Student: The starting design is a 70-residue minibinder against a DUF2059 domain-containing protein from Microbulbifer variabilis.

Target: MKNILFLITFISMGVNAQQPKVDLAMELIAIMDFDSQTDVIVQNLSAMQVRQLEQFDIPEKAKPLIREYMEDTNNLLFSTFQSEEVKRQYADLYASVFSEEELKSILAFYKSDHGKAFSKSFPEIVAGITKISEAQVQSVLPQLAAIDQEFKEKLKGLK

Binder: SSSRSIAKAVLSFHSTNLLVRDILLIPEIVGLSAAGISKEKIQKLIDKHKKEAKKYAKYAIDLAKDIEKL

The two are predicted to dock like this:
């Protein structure tokens, strides 16, 4: 009975001690507006991925199957991030890592005019970074190919 | 072969998803930094994300290899 009473008391104390931090962390996840940002990002991502599919020599018969696979995969991956279960897991992680004071400070940033402006602009930032990353990869491909060719030739010389 | 081209396309699809997941860290890192969270705590969260990203990358590579064998 002593161990059962200790366990009940510990659970009650743990819940009360942890609840203010979990509530703060849940508020933080909500104010970051993760769902709205994810929807815009997924739309831009899906459009880019369909365009990229045309760069591959894929049989026309297989293209509808691959598009369906891509859509199903993205829906699974990004809808999982929007679930209340996953949001609770993120909130629990934040509550376990940060102090109540730290959580209040992070939340104050996102509530500030600067935090709101950053959050509102973030989907556009993602789109821009994705375009820059694609362009940068394309611009360095010839240089990378030259490095690879030189490396292969030097390896032949060692034989 | 058509299997190799399909494998490359699927690998490219997952690689783009990995890039987007890395970009989604930016608002989290900005908020933590603005709140004065230590660089050490921020790095621990980044390292956890890297570990999860490696698991996803391995999945994508293994899937591409399986597709190529078809």

How does it sit?

Tutor: Its first helix runs along the target, from Pro59 and Phe56, past Tyr69 and Leu45, to Phe122 and Phe109. The following loop and second helix meet target Phe98 and Glu102. All structures and binding changes here are computed predictions, not observations.

Student: The first step is p.Pro27Met + p.Ile37Tyr. Binder Pro27 rests on target Phe118 and Phe122, with a backbone hydrogen bond to Tyr110. Binder Ile37 meets target Phe98, Glu102 and Ile106.

Tutor: The calculation strongly disfavors the pair. The bond to Tyr110 and the Ile106 contact disappear, as does binder Lys41's bond to target Val97. Tyrosine may be too bulky here, but either edit could be responsible.

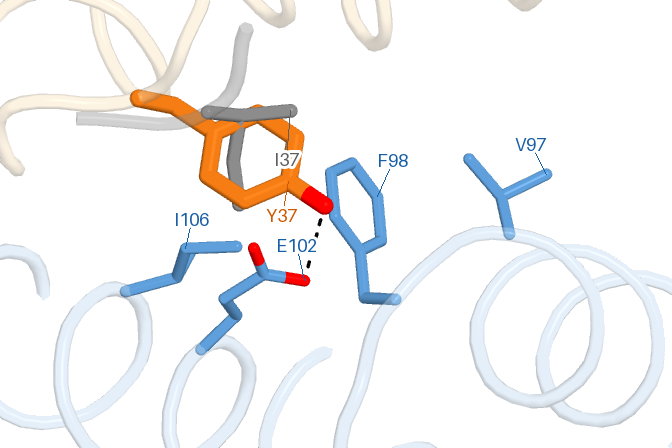
Binder p.Ile37Tyr near target Phe98, Glu102 and Ile106, with the old side chain gray, the new orange and target residues blue. Here and below, any dashes link polar atoms that lie close in one sampled model; the description keeps to bonds found in a majority of the models.

Student: What about p.Leu19Phe + p.Ile26Tyr? Binder Leu19 grazes target Ser133, and Ile26 lies against target Phe122.

Tutor: Together they are predicted to impair binding. Phe19 settles on target Thr130 and Ser133, but Tyr26 leaves Phe122 and only brushes target Ile129. The new packing perhaps fails to repay that loss.

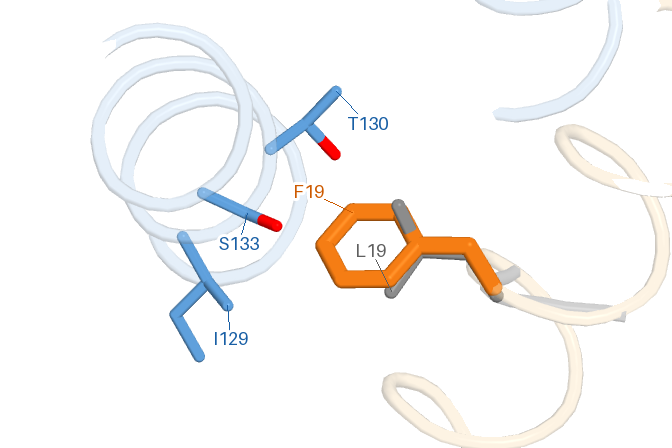
Binder p.Leu19Phe near target Ile129, Thr130 and Ser133.

Student: And p.Thr16Ser + p.Ala35Lys? Binder Thr16 touches target Leu45, while Ala35 sits against target Ser105 and Ile106.

Tutor: This is expected to hurt badly. Ser16 trades Leu45 for a hydrogen bond to target Gln49, and Lys35 trades Ile106 for target Phe109. Both give up a hydrophobic contact, a plausible cost that cannot be assigned to either alone.

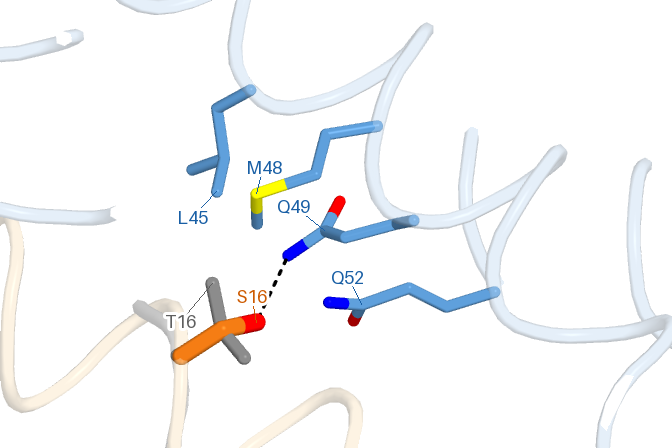
Binder p.Thr16Ser near target Leu45 and Gln49.

Student: Next is p.Pro27His alone, replacing the binder proline beside target Tyr110, Phe118 and Phe122.

Tutor: It is predicted to improve binding and becomes the baseline. His27 keeps proline's contacts, packs against Tyr110 and hydrogen-bonds to target Ser119. A longer polar side chain may suit this aromatic pocket with its polar rim, and removing proline may relax the helix.

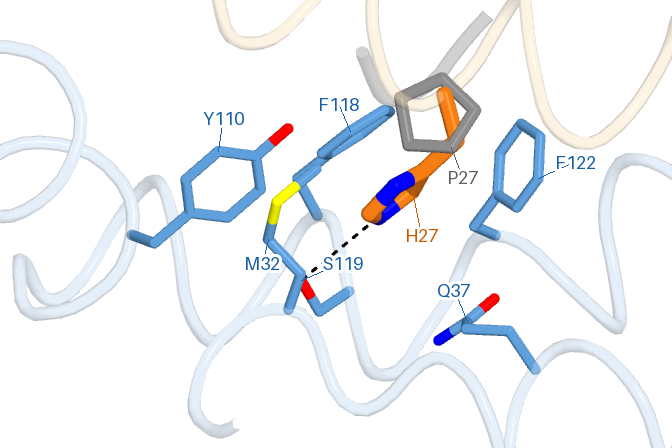
Binder p.Pro27His among target Tyr110, Phe118, Ser119 and Phe122.

Student: Binder Val20 now contacts target Ile41, Leu45 and Phe78. What does p.Val20Ala do?

Tutor: The calculation is indifferent, so the baseline stays. Ala20 only skims Ile41 and Leu45, suggesting that valine's packing adds little overall.

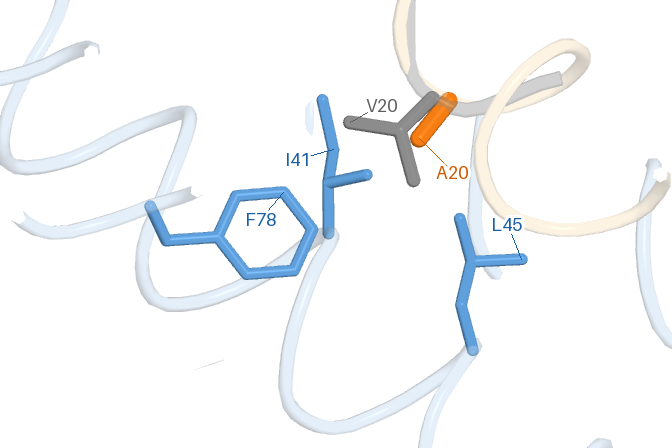
Binder p.Val20Ala facing target Ile41, Leu45 and Phe78.

Student: And p.Leu19Ala + p.Val20Ala? That also replaces binder Leu19, which lightly touches target Leu45 and Met48.

Tutor: The pair is predicted to be tolerated, without gain. Ala19 has no lasting contact, and Ala20 rests on Leu45. Neither larger side chain seems necessary.

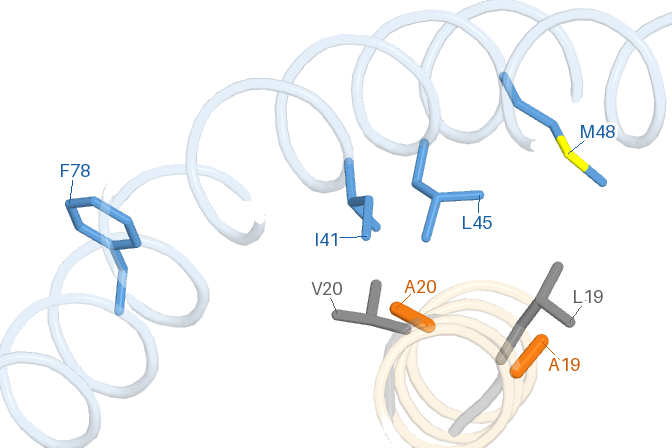
Binder p.Leu19Ala + p.Val20Ala near target Ile41, Leu45, Met48 and Phe78.

Student: What about p.Ala35Tyr, where the binder's alanine nestles against target Ile106?

Tutor: That is predicted to be severely damaging. Tyr35 reaches target Ser105, Ala108 and Phe109 but loses Ile106, and distant contacts shift. As lysine also lost Ile106, there is probably room for only a small side chain.

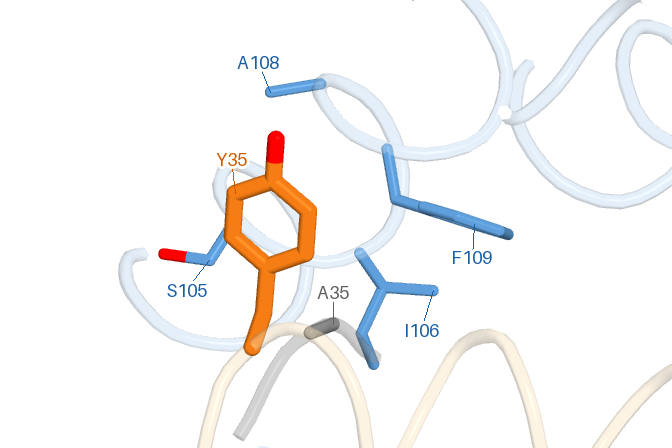
Binder p.Ala35Tyr beside target Ser105, Ile106, Ala108 and Phe109.

Student: On the binder's second helix, Lys48 just reaches target Leu93. How does p.Lys48Gly fare?

Tutor: Predicted binding hardly changes. Gly48 has no steady partner, so that glancing contact seems dispensable.

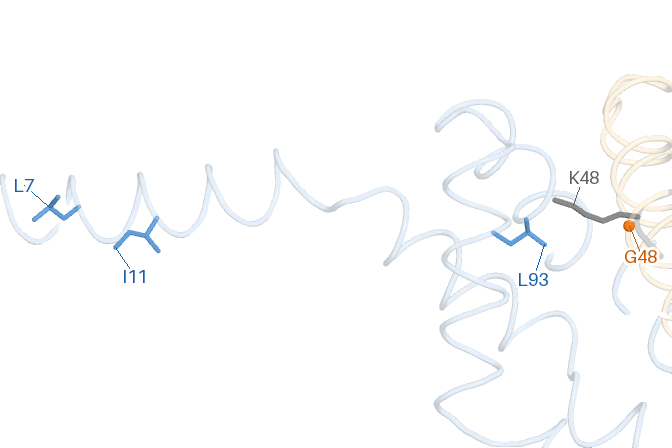
Binder p.Lys48Gly near target Leu7, Ile11 and Leu93.

Student: Then p.Glu28Arg reverses a charge. Binder Glu28 leans on target Tyr94 and hydrogen-bonds to it.

Tutor: It is expected neither to help nor to hurt. Arg28 keeps that bond, touches target Met32 and forms a salt bridge with target Asp33. Losses elsewhere, including binder Leu24's contact with target Ile41, may offset these gains.

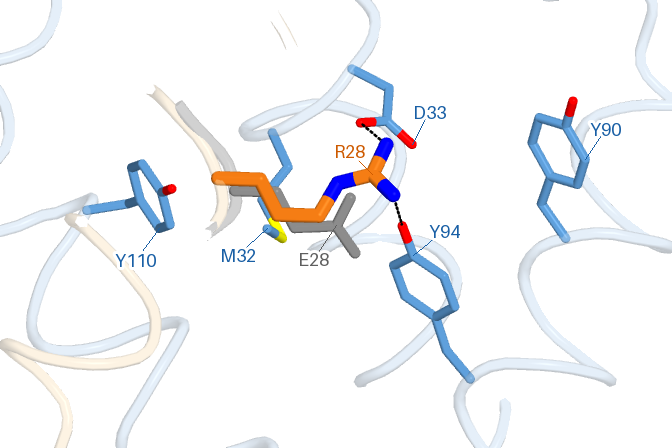
Binder p.Glu28Arg near target Met32, Asp33 and Tyr94.

Student: Now p.Val20Gly + p.Leu45Ile. Binder Val20 meets target Ile41, Leu45 and Phe78, and the binder's own Leu45 meets target Phe98.

Tutor: The calculation favors this pair, which joins His27 in the baseline. Gly20 has only faint contacts, while Ile45 keeps Phe98 and adds target Leu93. Binder Ile23 and His27 pick up target Ile129 and Gln37, respectively. Better packing at 45 or closer seating at 20 could explain it, but neither edit is isolated.

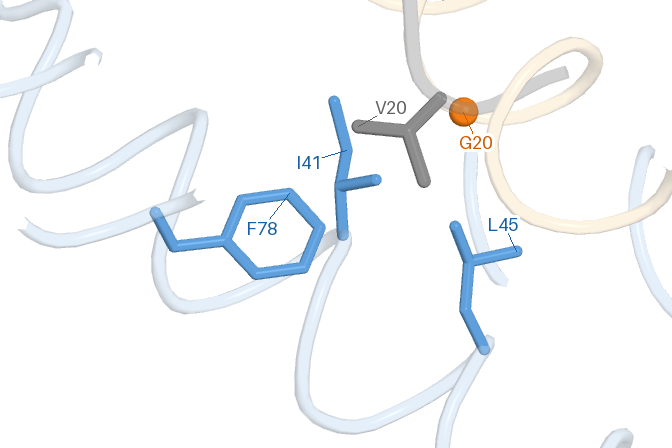
Binder p.Val20Gly facing target Ile41, Leu45 and Phe78.

Student: What of p.Phe13Ile? Binder Phe13 lies among target Gln49, Tyr69, Met70, Thr73 and Asn74.

Tutor: Binding is predicted to weaken. Ile13 retains a backbone bond to Gln49 and touches target Leu53 and Met70, but loses Tyr69, Thr73 and Asn74. A short, branched side chain probably cannot fill the space a flat ring does.

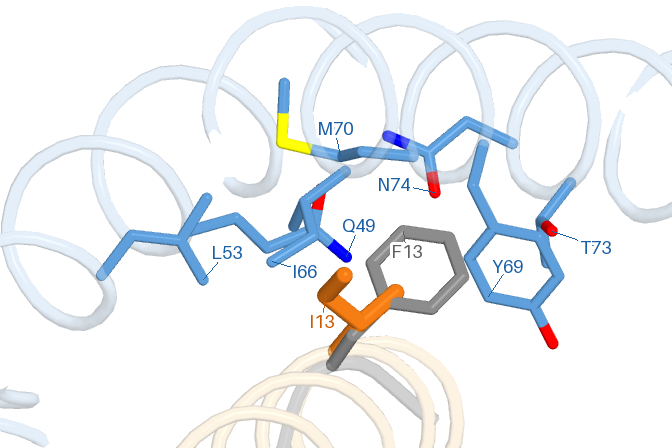
Binder p.Phe13Ile among target Gln49, Leu53, Tyr69, Met70, Thr73 and Asn74.

Student: And p.His49Phe, at a binder residue with no regular target contact?

Tutor: It is neutral in the calculation. Phe49 finds no partner either, so its hydrophobic ring presumably has nothing to offer the interface.

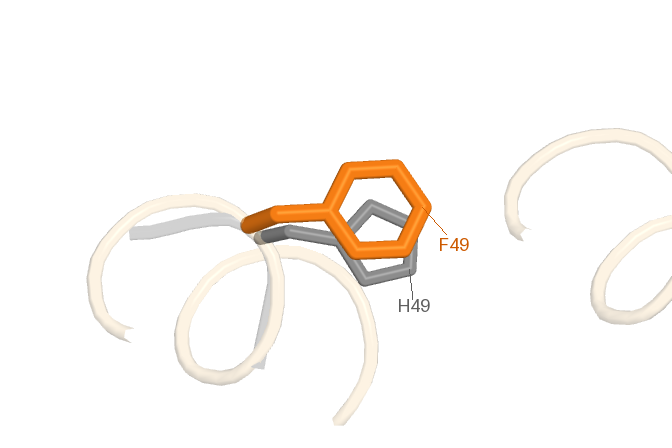
Binder p.His49Phe, with no target residue close enough to draw.

Student: Next comes p.His27Gln. Binder His27 contacts target Gln37, Tyr110, Phe118, Ser119 and Phe122.

Tutor: Glutamine is predicted to be tolerated, though histidine stays. Gln27 keeps Gln37 and both phenylalanines, without the bonds to Tyr110 and Ser119. Histidine's advantage over proline may therefore owe more to filling the pocket or easing the helix than to hydrogen bonding.

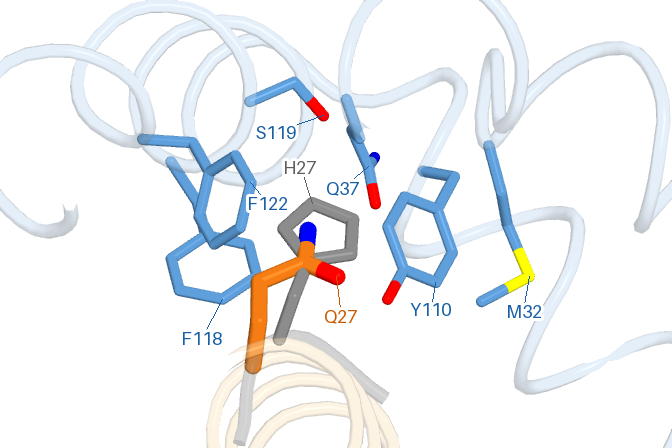
Binder p.His27Gln among target Gln37, Tyr110, Phe118, Ser119 and Phe122.

Student: What about p.Phe13Ile + p.Val30Ala? Binder Phe13 occupies the site by target Tyr69, and Val30 touches target Phe118.

Tutor: The calculation disfavors the combination. Ala30 still reaches Phe118, while Ile13 again loses Tyr69, Thr73 and Asn74. Since p.Phe13Ile alone is also disfavored, the missing ring is the likelier cause.

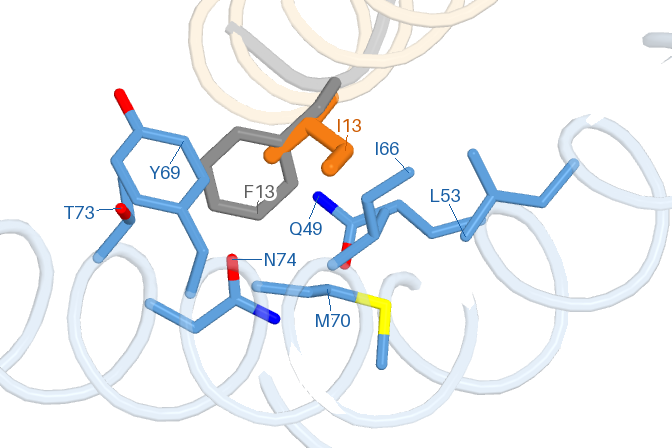
Binder p.Phe13Ile near target Tyr69, Met70, Thr73 and Asn74.

Student: Binder Glu52 brushes target Ile8. What happens with p.Glu52Ser?

Tutor: No appreciable change in binding is expected. Ser52 loses that light touch, which apparently matters little.

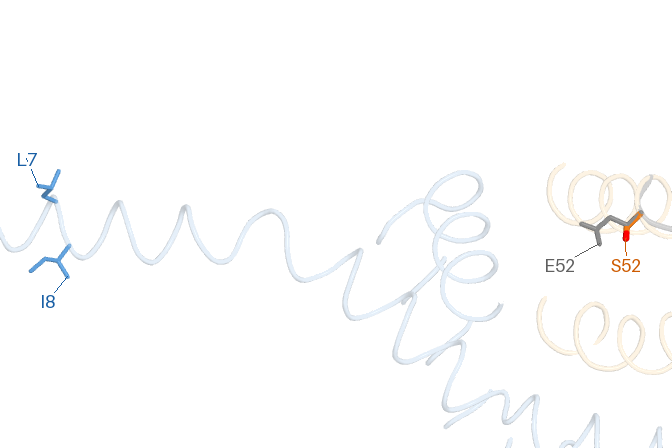
Binder p.Glu52Ser near target Leu7 and Ile8.

Student: And p.Glu52Gln, keeping the length of that glutamate beside target Ile8?

Tutor: Again the prediction is level with the baseline. Gln52 makes no steady contact, so neither charge nor length seems important here.

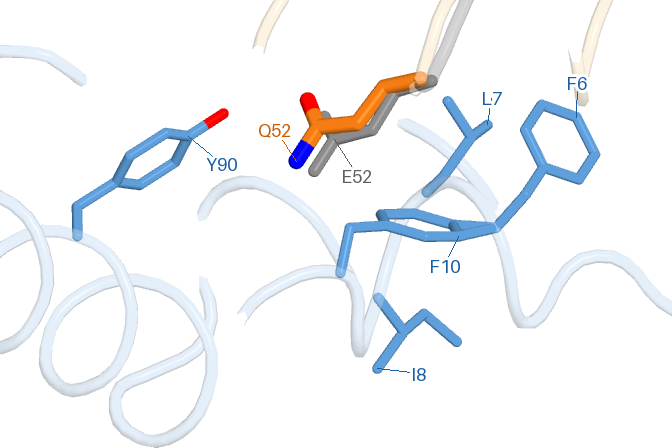
Binder p.Glu52Gln near target Leu7, Ile8 and Phe10.

Student: How about p.Tyr56Phe? Binder Tyr56 rests on target Ile4 and Leu77.

Tutor: Removing the hydroxyl is expected to hurt. The ring keeps Leu77 but loses Ile4, and binder Leu24 parts from target Phe81. The hydroxyl may help position the ring, though no hydrogen bond to the target explains it.

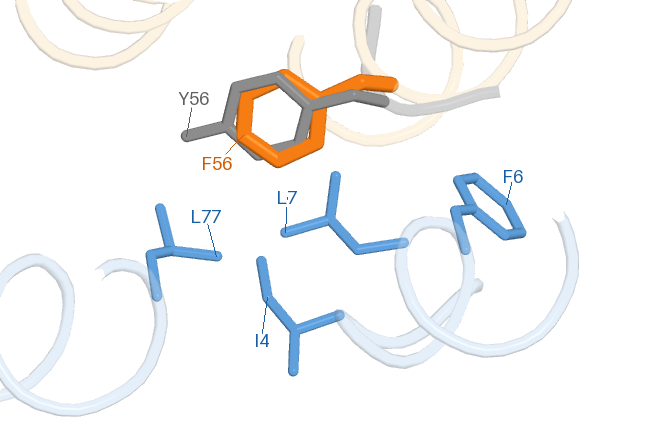
Binder p.Tyr56Phe near target Ile4 and Leu77.

Student: And p.Tyr59Phe, where the binder's tyrosine also lies against target Ile4?

Tutor: This is predicted to be tolerated, with no benefit. Phe59 has no persistent contact, so losing Ile4 is not always costly.

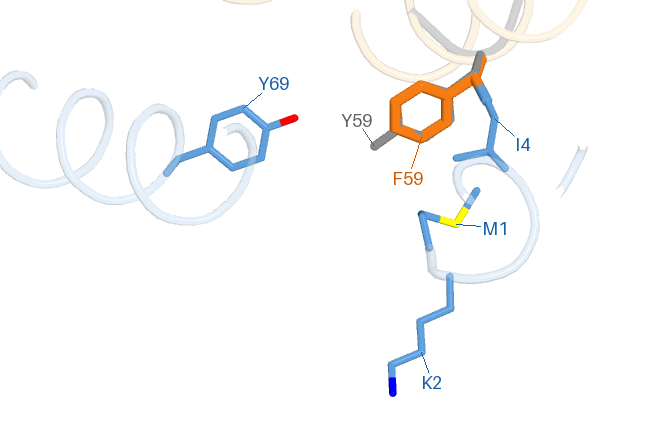
Binder p.Tyr59Phe near target Lys2, Ile4 and Tyr69.

Student: Which design comes out best?

Tutor: The one carrying p.Val20Gly + p.Pro27His + p.Leu45Ile. It is predicted to bind better than the start, with a confidently modelled interface.

Final binder: SSSRSIAKAVLSFHSTNLLGRDILLIHEIVGLSAAGISKEKIQKIIDKHKKEAKKYAKYAIDLAKDIEKL

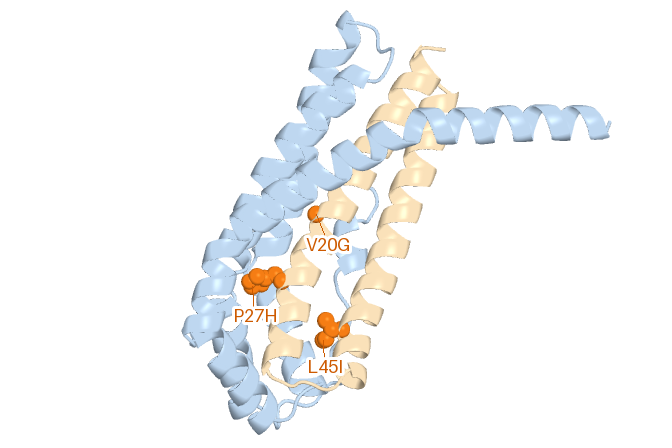
The final complex, with the target pale blue, the binder pale orange and side chains that differ from the start as orange spheres.

Student: So what does this target want from a binder?

Tutor: The predictions favor an aromatic ring at binder position 13, against target Tyr69 and Met70, and histidine or glutamine at 27, against target Phe118 and Phe122. They favor a small alanine at 35, beside target Ile106, and tyrosine at 56, by target Leu77. Glycine at 20 with isoleucine at 45, the latter on target Leu93 and Phe98, is favored as a pair.

Thr16, Ile26 and Ile37 of the binder are sensible to keep, though that evidence comes only from paired edits. Binder positions 28, 48, 49, 52 and 59 accept the substitutions tried, without predicted gain. The calculations argue against bulk at 35, losing the ring at 13 and removing the hydroxyl at 56.